A minibinder for a Pseudomonas AMP-dependent synthetase and ligase

The starting design is a 76-residue minibinder that lays two helices against its target, an AMP-dependent synthetase and ligase from Pseudomonas.

Starting design: SKKEIQRMIPITYAMIDALFAVMNIIEDRIREAEIEKAKGNKEEAEKEIKRLEKEYERVYRTVKILARILGILFAQ

Target: MHTGDRSQLDEAGYLRITGRVKDIFKTSKGKYVAPAPIEGKIAKTHWVEQVCLMGSNLDQPLALVELSPAARQQPRELLGQSLAEHLHAVNQRLEAHERVSHFYLVSEAWTVDNGSMTPTMKIRRNVLEMRYAEVIAGLPGEQVIVWED

Structure prediction before any mutation:
Amino acid sequence: MHTGDRSQLDEAGYLRITGRVKDIFKTSKGKYVAPAPIEGKIAKTHWVEQVCLMGSNLDQPLALVELSPAARQQPRELLGQSLAEHLHAVNQRLEAHERVSHFYLVSEAWTVDNGSMTPTMKIRRNVLEMRYAEVIAGLPGEQVIVWED
Amino acid sequence: SKKEIQRMIPITYAMIDALFAVMNIIEDRIREAEIEKAKGNKEEAEKEIKRLEKEYERVYRTVKILARILGILFAQ
Repeated sequence: MHTGDRSQLDEAGYLRITGRVKDIFKTSKGKYVAPAPIEGKIAKTHWVEQVCLMGSNLDQPLALVELSPAARQQPRELLGQSLAEHLHAVNQRLEAHERVSHFYLVSEAWTVDNGSMTPTMKIRRNVLEMRYAEVIAGLPGEQVIVWED
Repeated sequence: SKKEIQRMIPITYAMIDALFAVMNIIEDRIREAEIEKAKGNKEEAEKEIKRLEKEYERVYRTVKILARILGILFAQ
């Protein structure tokens, strides 16, 4: 029996869904956004494995998205249409300052081995912020779904 | 067979969607229990939260298994 292992997974899963982890950020216009509830909405589709919402000092949040294995089997054009529809549906349930401007579809899975996740299955936001800093600063704004390639 | 794989894809989709709905229900119950904890029903609320977190973990793990099965089905 490995109750300790279950407790570690419970904490990581609990923190992702409840919004009790202190990851709140402030947009460029001074509005606060709690990422975990928004990430939870984004993740409830067959196409998303993991998501990390970024938005510190941005006009609108953007989401870094790791695609699921099922999504990787889809033609890119069809997947892009499905993800754009999903983003629109999520945004309909968000306040204006919370609305997500882009899904940036990362090419590399987020794992413990590549430093993107802790052993307790928590995404390392600071690692992803640094890794994708130029992307976050430079997104041009017309395309809603952006492929890293 | 190919026919069986094609039938399994929509079934797997439907199972994942149903589990997403279950996860939403559990999230709501956790929020309600946190409110009861704040009202002073601390011991009963903490016990209920731990039970609900255990259930959430099980559903979460099932979703991830089904998502990987879906990927395998599409690769066929």

On the binder's first helix, Y13, I16 and D17 gather around target H46, while F20, N24 and E27 meet target K44. On the second, K64 hydrogen-bonds to the backbone of target E49, and L70 and F74 rest against target A70. All structures and binding changes here are computed rather than measured. Each variant is built from the best design so far, the incumbent, and compared with it.

1. Q: What happens with Y to E at position 13, I to L at 30 and E to K at 57? Binder Y13 rests on target H46, I30 grazes target I17, and E57 has no steady partner. A: The trio is predicted to diminish binding, and no reliable pose emerges. Losing hydrophobic cover for target H46 may contribute, though the effects are not separated.

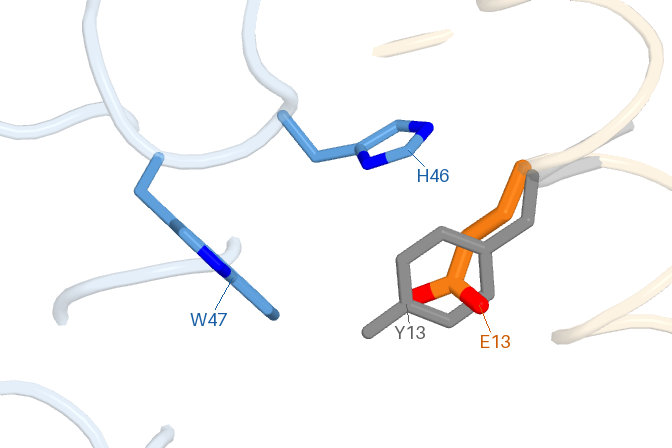
Y to E at position 13, overlaid on the earlier pose, with the old side chain gray, the new one orange and target H46 and W47 blue. In every panel, a dashed line is a polar contact in that particular model; only those that persist from model to model count as bonds in the text.

2. Q: What about Y to K at position 56, R to N at 68 and A to S at 75? On the second helix, Y56 lacks a steady contact, R68 brushes target E49 and P69, and A75 brushes target Q73. A: Predicted binding diminishes. The variant cannot be placed with confidence, which such faint original contacts do not explain.

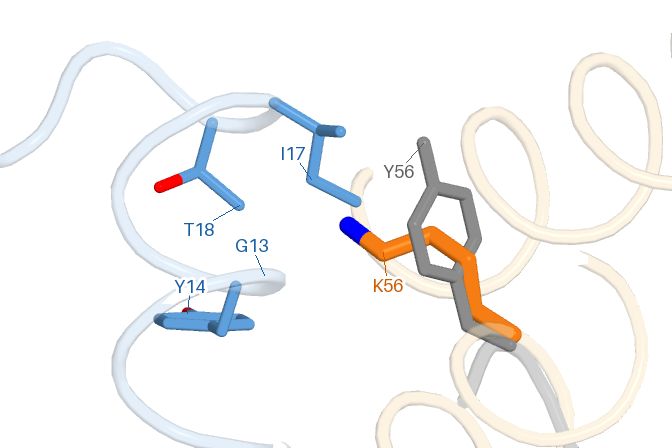
Y to K at position 56, overlaid on the earlier pose near target G13, Y14 and I17.

3. Q: How do E to F at position 27, I to L at 30 and R to D at 68 fare? Binder E27 lies against target I17 and forms a salt bridge with target K44; the other two only skim the surface. A: They are expected to diminish binding. The pose is uncertain, and removing the acid that pairs with target K44 is one plausible cause.

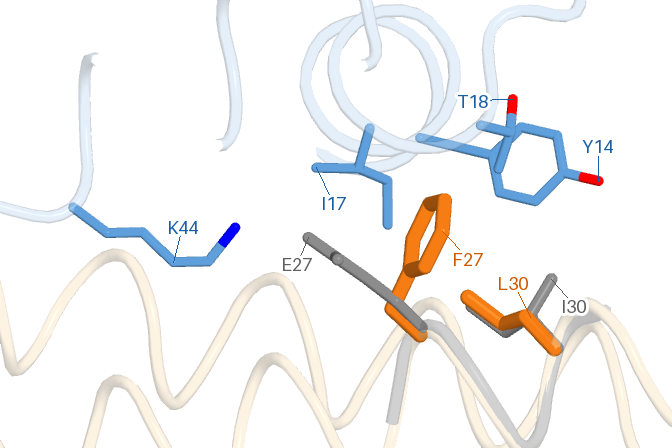
E to F at position 27 and I to L at 30, overlaid on the earlier pose near target I17 and K44.

4. Q: What does F to H at position 74 do? Near the end of the second helix, F74 leans on target A70 and Q73. A: This substitution is predicted to diminish binding. No dependable pose results; the smaller, more polar ring probably covers this patch less well.

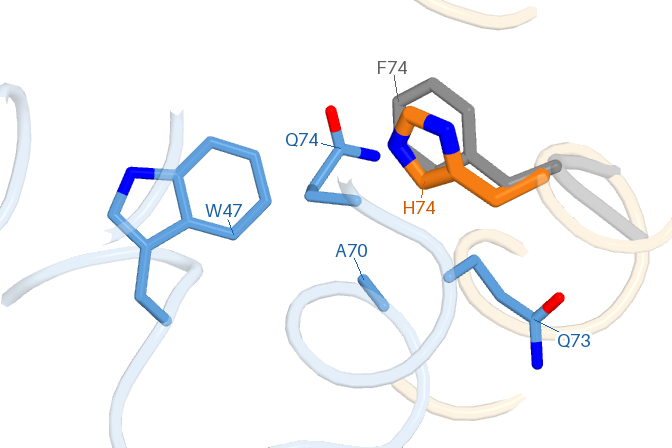
F to H at position 74, overlaid on the earlier pose near target A70 and Q73.

5. Q: And F to Y at position 74, replacing the same ring against target A70 and Q73? A: Predicted binding is about the same, so the start remains the incumbent. The pose shifts, but tyrosine keeps both contacts, suggesting that its six-membered ring does the same job.

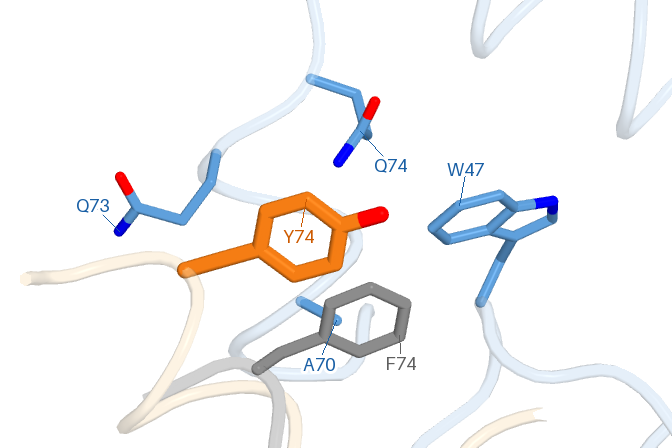
F to Y at position 74, beside target W47, A70, Q73 and Q74.

6. Q: What follows from F to W at position 20 and K to N at 64? Binder F20 covers target K44 and T45, and K64 hydrogen-bonds to the backbone of target E49. A: Modelled binding diminishes, leaving no trustworthy pose. Tryptophan may be too bulky, or asparagine too short to reach the backbone.

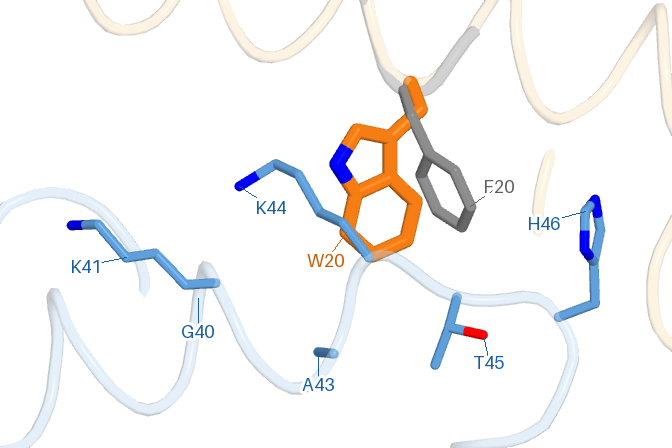
F to W at position 20, overlaid on the earlier pose near target K44, T45 and H46.

7. Q: What is the effect of Y to E at position 60, a second-helix site without a steady target contact? A: It is predicted to diminish binding. The binder's placement becomes uncertain, and the contacts offer no explanation.

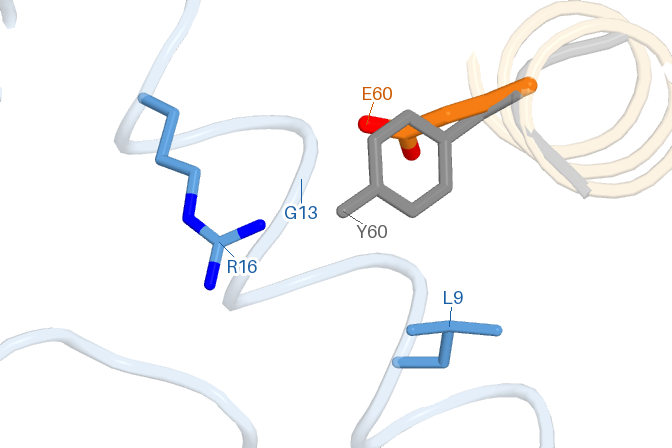
Y to E at position 60, overlaid on the earlier pose near target L9, G13 and R16.

8. Q: What about Y to I at position 13, E to K at 57 and F to Y at 74? Binder Y13 meets target H46, E57 has no regular partner, and F74 meets target A70 and Q73. A: The set is predicted to boost binding greatly and becomes the incumbent. In a shifted pose, I13 still meets target H46, K57 touches target E11, and Y74 adds target Q74. Binder E53 now hydrogen-bonds to target Y14, Y60 rests on target G13, and R61 forms a salt bridge with target E11. A slimmer hydrophobic residue at 13 may let the helices settle differently, but no single substitution can be credited.

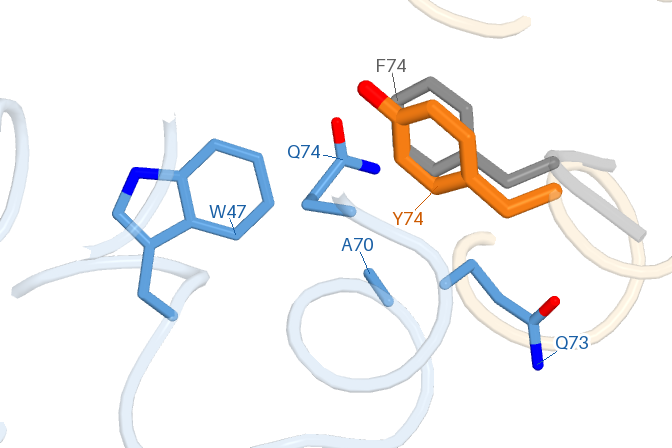
F to Y at position 74, with target W47, A70, Q73 and Q74.

9. Q: How do E to M at position 53 and G to T at 71 fare? Binder E53 lies against target Y14 and hydrogen-bonds to it, while G71 grazes target P69 and A70. A: Predicted binding diminishes sharply, with no reliable pose. Methionine cannot replace that hydrogen bond, and threonine may crowd the target helix; either could be responsible.

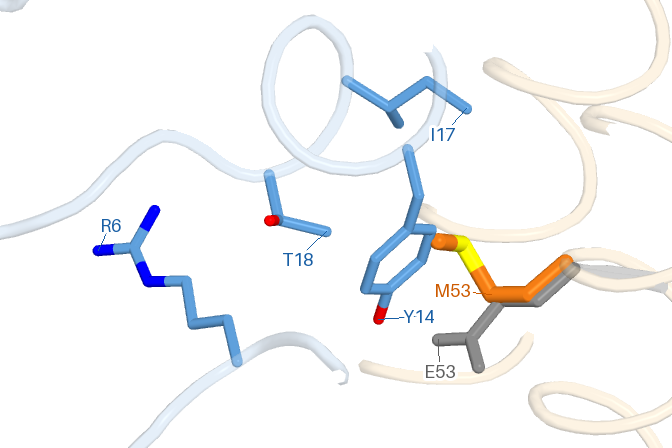
E to M at position 53, overlaid on the earlier pose near target Y14 and I17.

10. Q: What happens with I to T at position 13, Y to I at 56 and Y to S at 60? Binder I13 touches target H46, both tyrosines lie on target G13, and Y56 also reaches target I17. A: The combination is expected to diminish binding greatly. Its pose is unresolved, perhaps because three smaller side chains leave too little surface for packing.

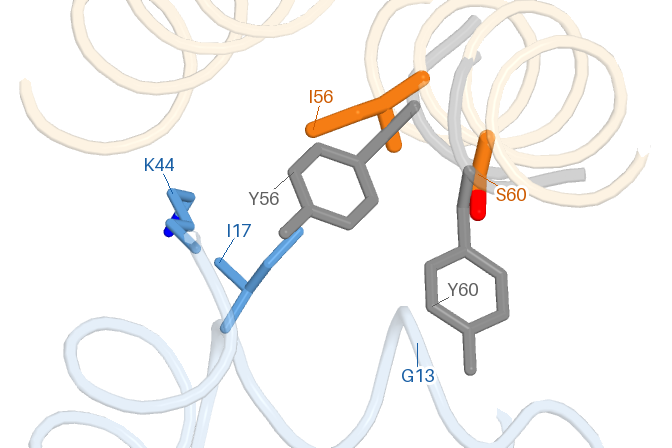
Y to I at position 56 and Y to S at 60, overlaid on the earlier pose near target G13 and I17.

11. Q: What of Y to L at position 56 and Y to Q at 60, the tyrosines that together cover target G13 and I17? A: Again, modelled binding is greatly diminished and the placement uncertain. With binder I13 untouched, this suggests that at least one ring matters, perhaps by lying flat over the target's glycine.

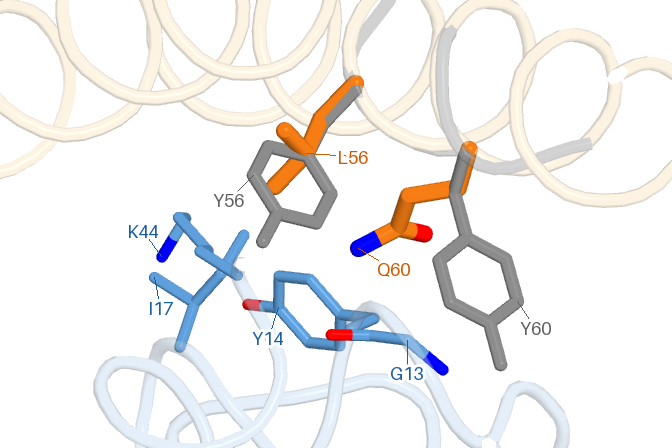
Y to L at position 56 and Y to Q at 60, overlaid on the earlier pose near target G13, Y14 and I17.

12. Q: What does K to E at position 57 do? It restores the starting residue where lysine touches target E11. A: The reversal is predicted to boost binding and is carried forward. Binder E57 finds no steady partner, and as the pose shifts, E53 leaves target Y14 and Y60 leaves target G13. These losses do not explain the gain.

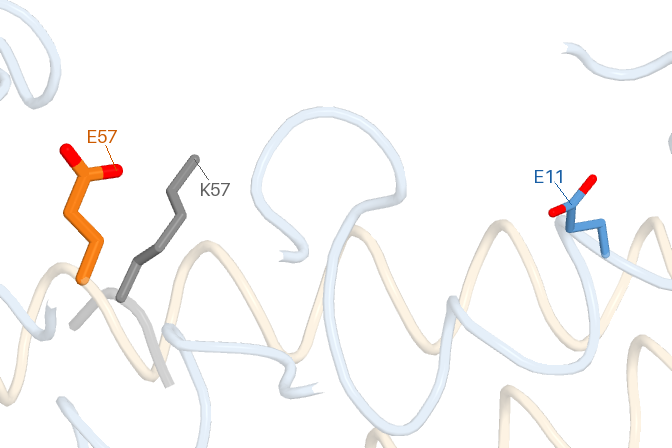
K to E at position 57, near target E11.

13. Q: What comes of I to M at position 13 and N to D at 24? Binder I13 rests on target H46, while N24 touches target K44 and hydrogen-bonds to it. A: Predicted binding gets a boost, and both substitutions join the incumbent. M13 lies against target H46 and W47, with a backbone hydrogen bond to the former, and D24 forms a salt bridge with target K44. Binder D17 regains a hydrogen bond to target H46 as L70 leaves that residue, and K64 pairs with the charge of target E49. Methionine's flexible reach, the added acid or both may help.

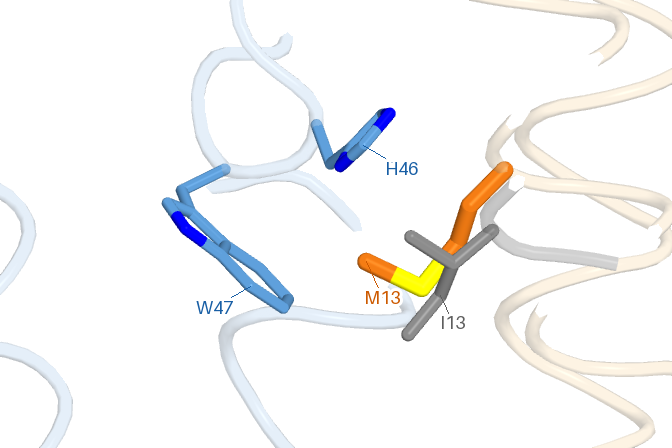
I to M at position 13, beside target H46 and W47.

14. Q: How does A to K at position 67 fare? This second-helix alanine only brushes target E49 and P69. A: It is predicted to boost binding, giving a new incumbent. The pose shifts, and K67 hydrogen-bonds to the backbone of target A43, T45 and V48, although D24 stops packing against target K44. Lysine's length probably delivers its positive tip to carbonyl oxygens that alanine cannot reach.

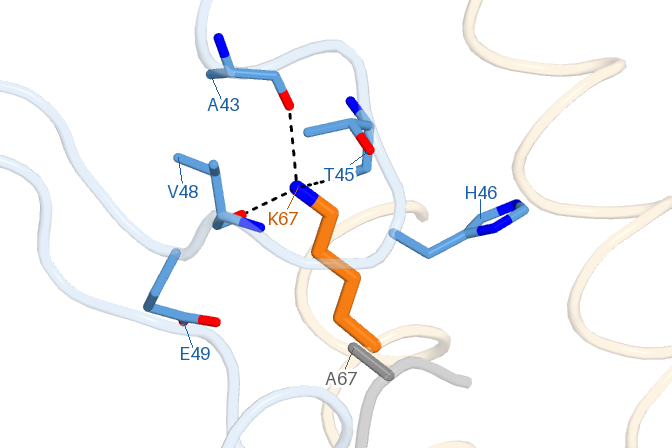
A to K at position 67, with target A43, T45 and V48.

15. Q: What about E to D at position 27 and Y to R at 74? Binder E27 forms a salt bridge with target K44, and Y74 nestles among target W47, A70, Q73 and Q74. A: Computed binding diminishes steeply. The binder moves, D27 pairs with target K41 instead, and R74 merely grazes target A70. Contacts form with target G40 and A43, but M13 loses its backbone hydrogen bond and target W47, and L70 loses target A70. The missing ring, the shorter acid or both may unseat the binder.

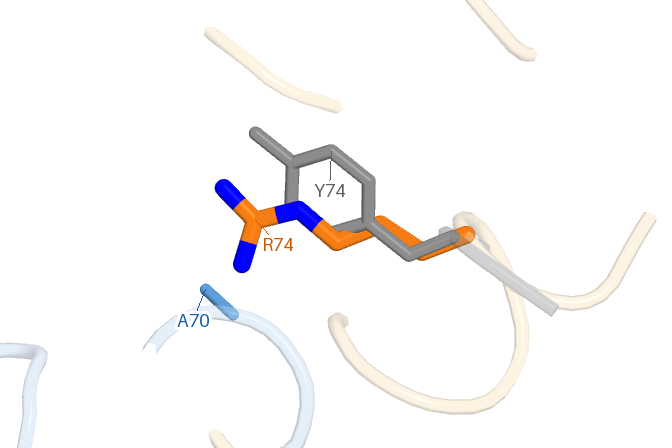
Y to R at position 74 near target A70, with the old binder overlaid on the new pose.

16. Q: What follows from F to E at position 20, where the binder's ring covers target K44 and T45? A: This is predicted to diminish binding greatly. In the altered pose, E20 touches only target K44, D24 packs there again, and Y74 loses target W47. Despite the neighboring positive charge, this site seems to need a broad nonpolar face more than another acid.

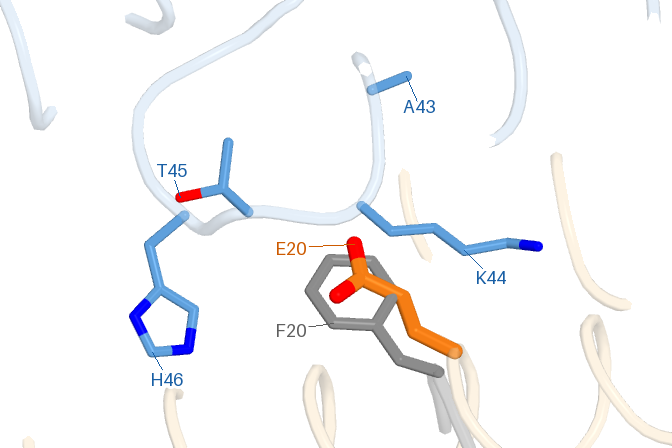
F to E at position 20, beside target K44 and T45.

17. Q: What do Q to A at position 6 and I to L at 30 do? On the first helix, Q6 has no steady contact and I30 skims target I17. A: Predicted binding is essentially unchanged, so the incumbent stays. A6 likewise lacks a partner and L30 skims the same residue, suggesting that both positions are peripheral.

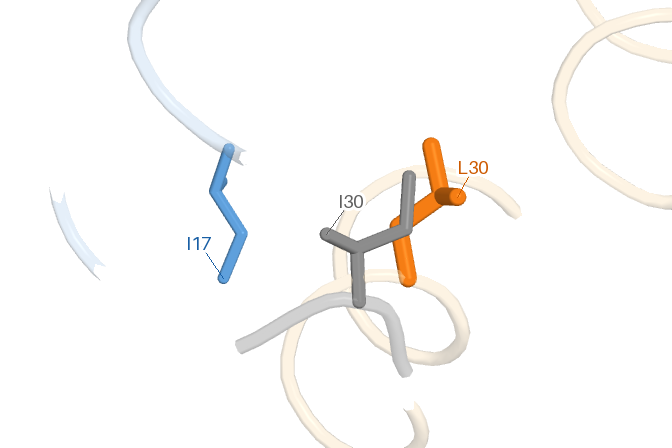
I to L at position 30, near target I17.

18. Q: What happens with L to Y at position 70, where the binder's leucine sits against target A70? A: Modelled binding diminishes, and the substitution is dropped. Y70 hardly reaches that alanine. The shifted first helix gains contacts with target G40, K41 and H46, but M13 loses its backbone hydrogen bond, and both M13 and Y74 leave target W47. The larger ring probably fits poorly here.

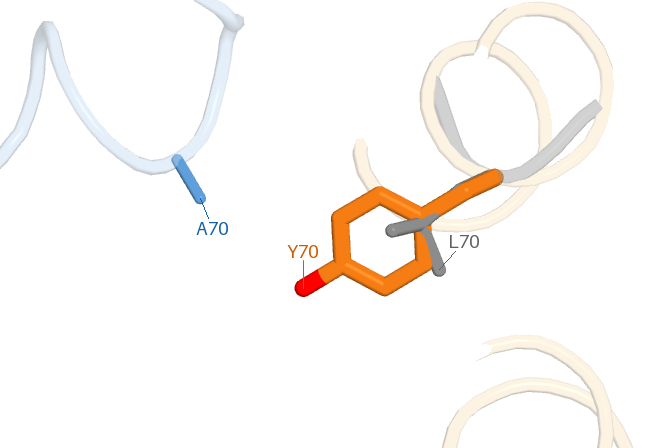
L to Y at position 70 near target A70, with the old binder overlaid on the new pose.

The best design overall is variant 14, which has a confidently modelled interface and is predicted to bind far better than the start. It carries Y to M at position 13, N to D at 24, A to K at 67 and F to Y at 74.

Final design: SKKEIQRMIPITMAMIDALFAVMDIIEDRIREAEIEKAKGNKEEAEKEIKRLEKEYERVYRTVKILKRILGILYAQ

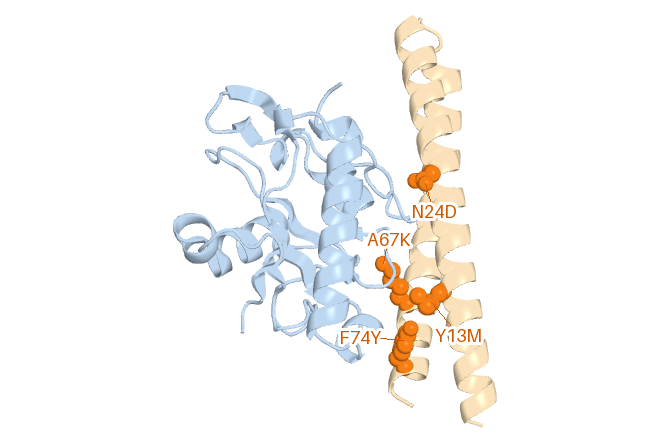
The final complex, with the target pale blue, the binder pale orange and side chains that differ from the start as orange spheres.

The predictions favor a binder that grips the target from A43 to E49 and covers the patch around target A70. On the first helix, that means a flexible hydrophobic residue at 13 against target H46 and W47, supported by I16 and D17, phenylalanine at 20, and acids at 24 and 27 for target K44. The choices at 13, 24 and 27 rest on combined substitutions. On the second helix, they favor lysine at 64 for target E49, lysine at 67 for the target backbone, leucine at 70 and a tyrosine or phenylalanine ring at 74.

They disfavor an acid at 20 or 60, a bulky ring at 70 and histidine at 74. They also argue against replacing binder Y56 and Y60 together, even though neither is a steady contact in the final interface.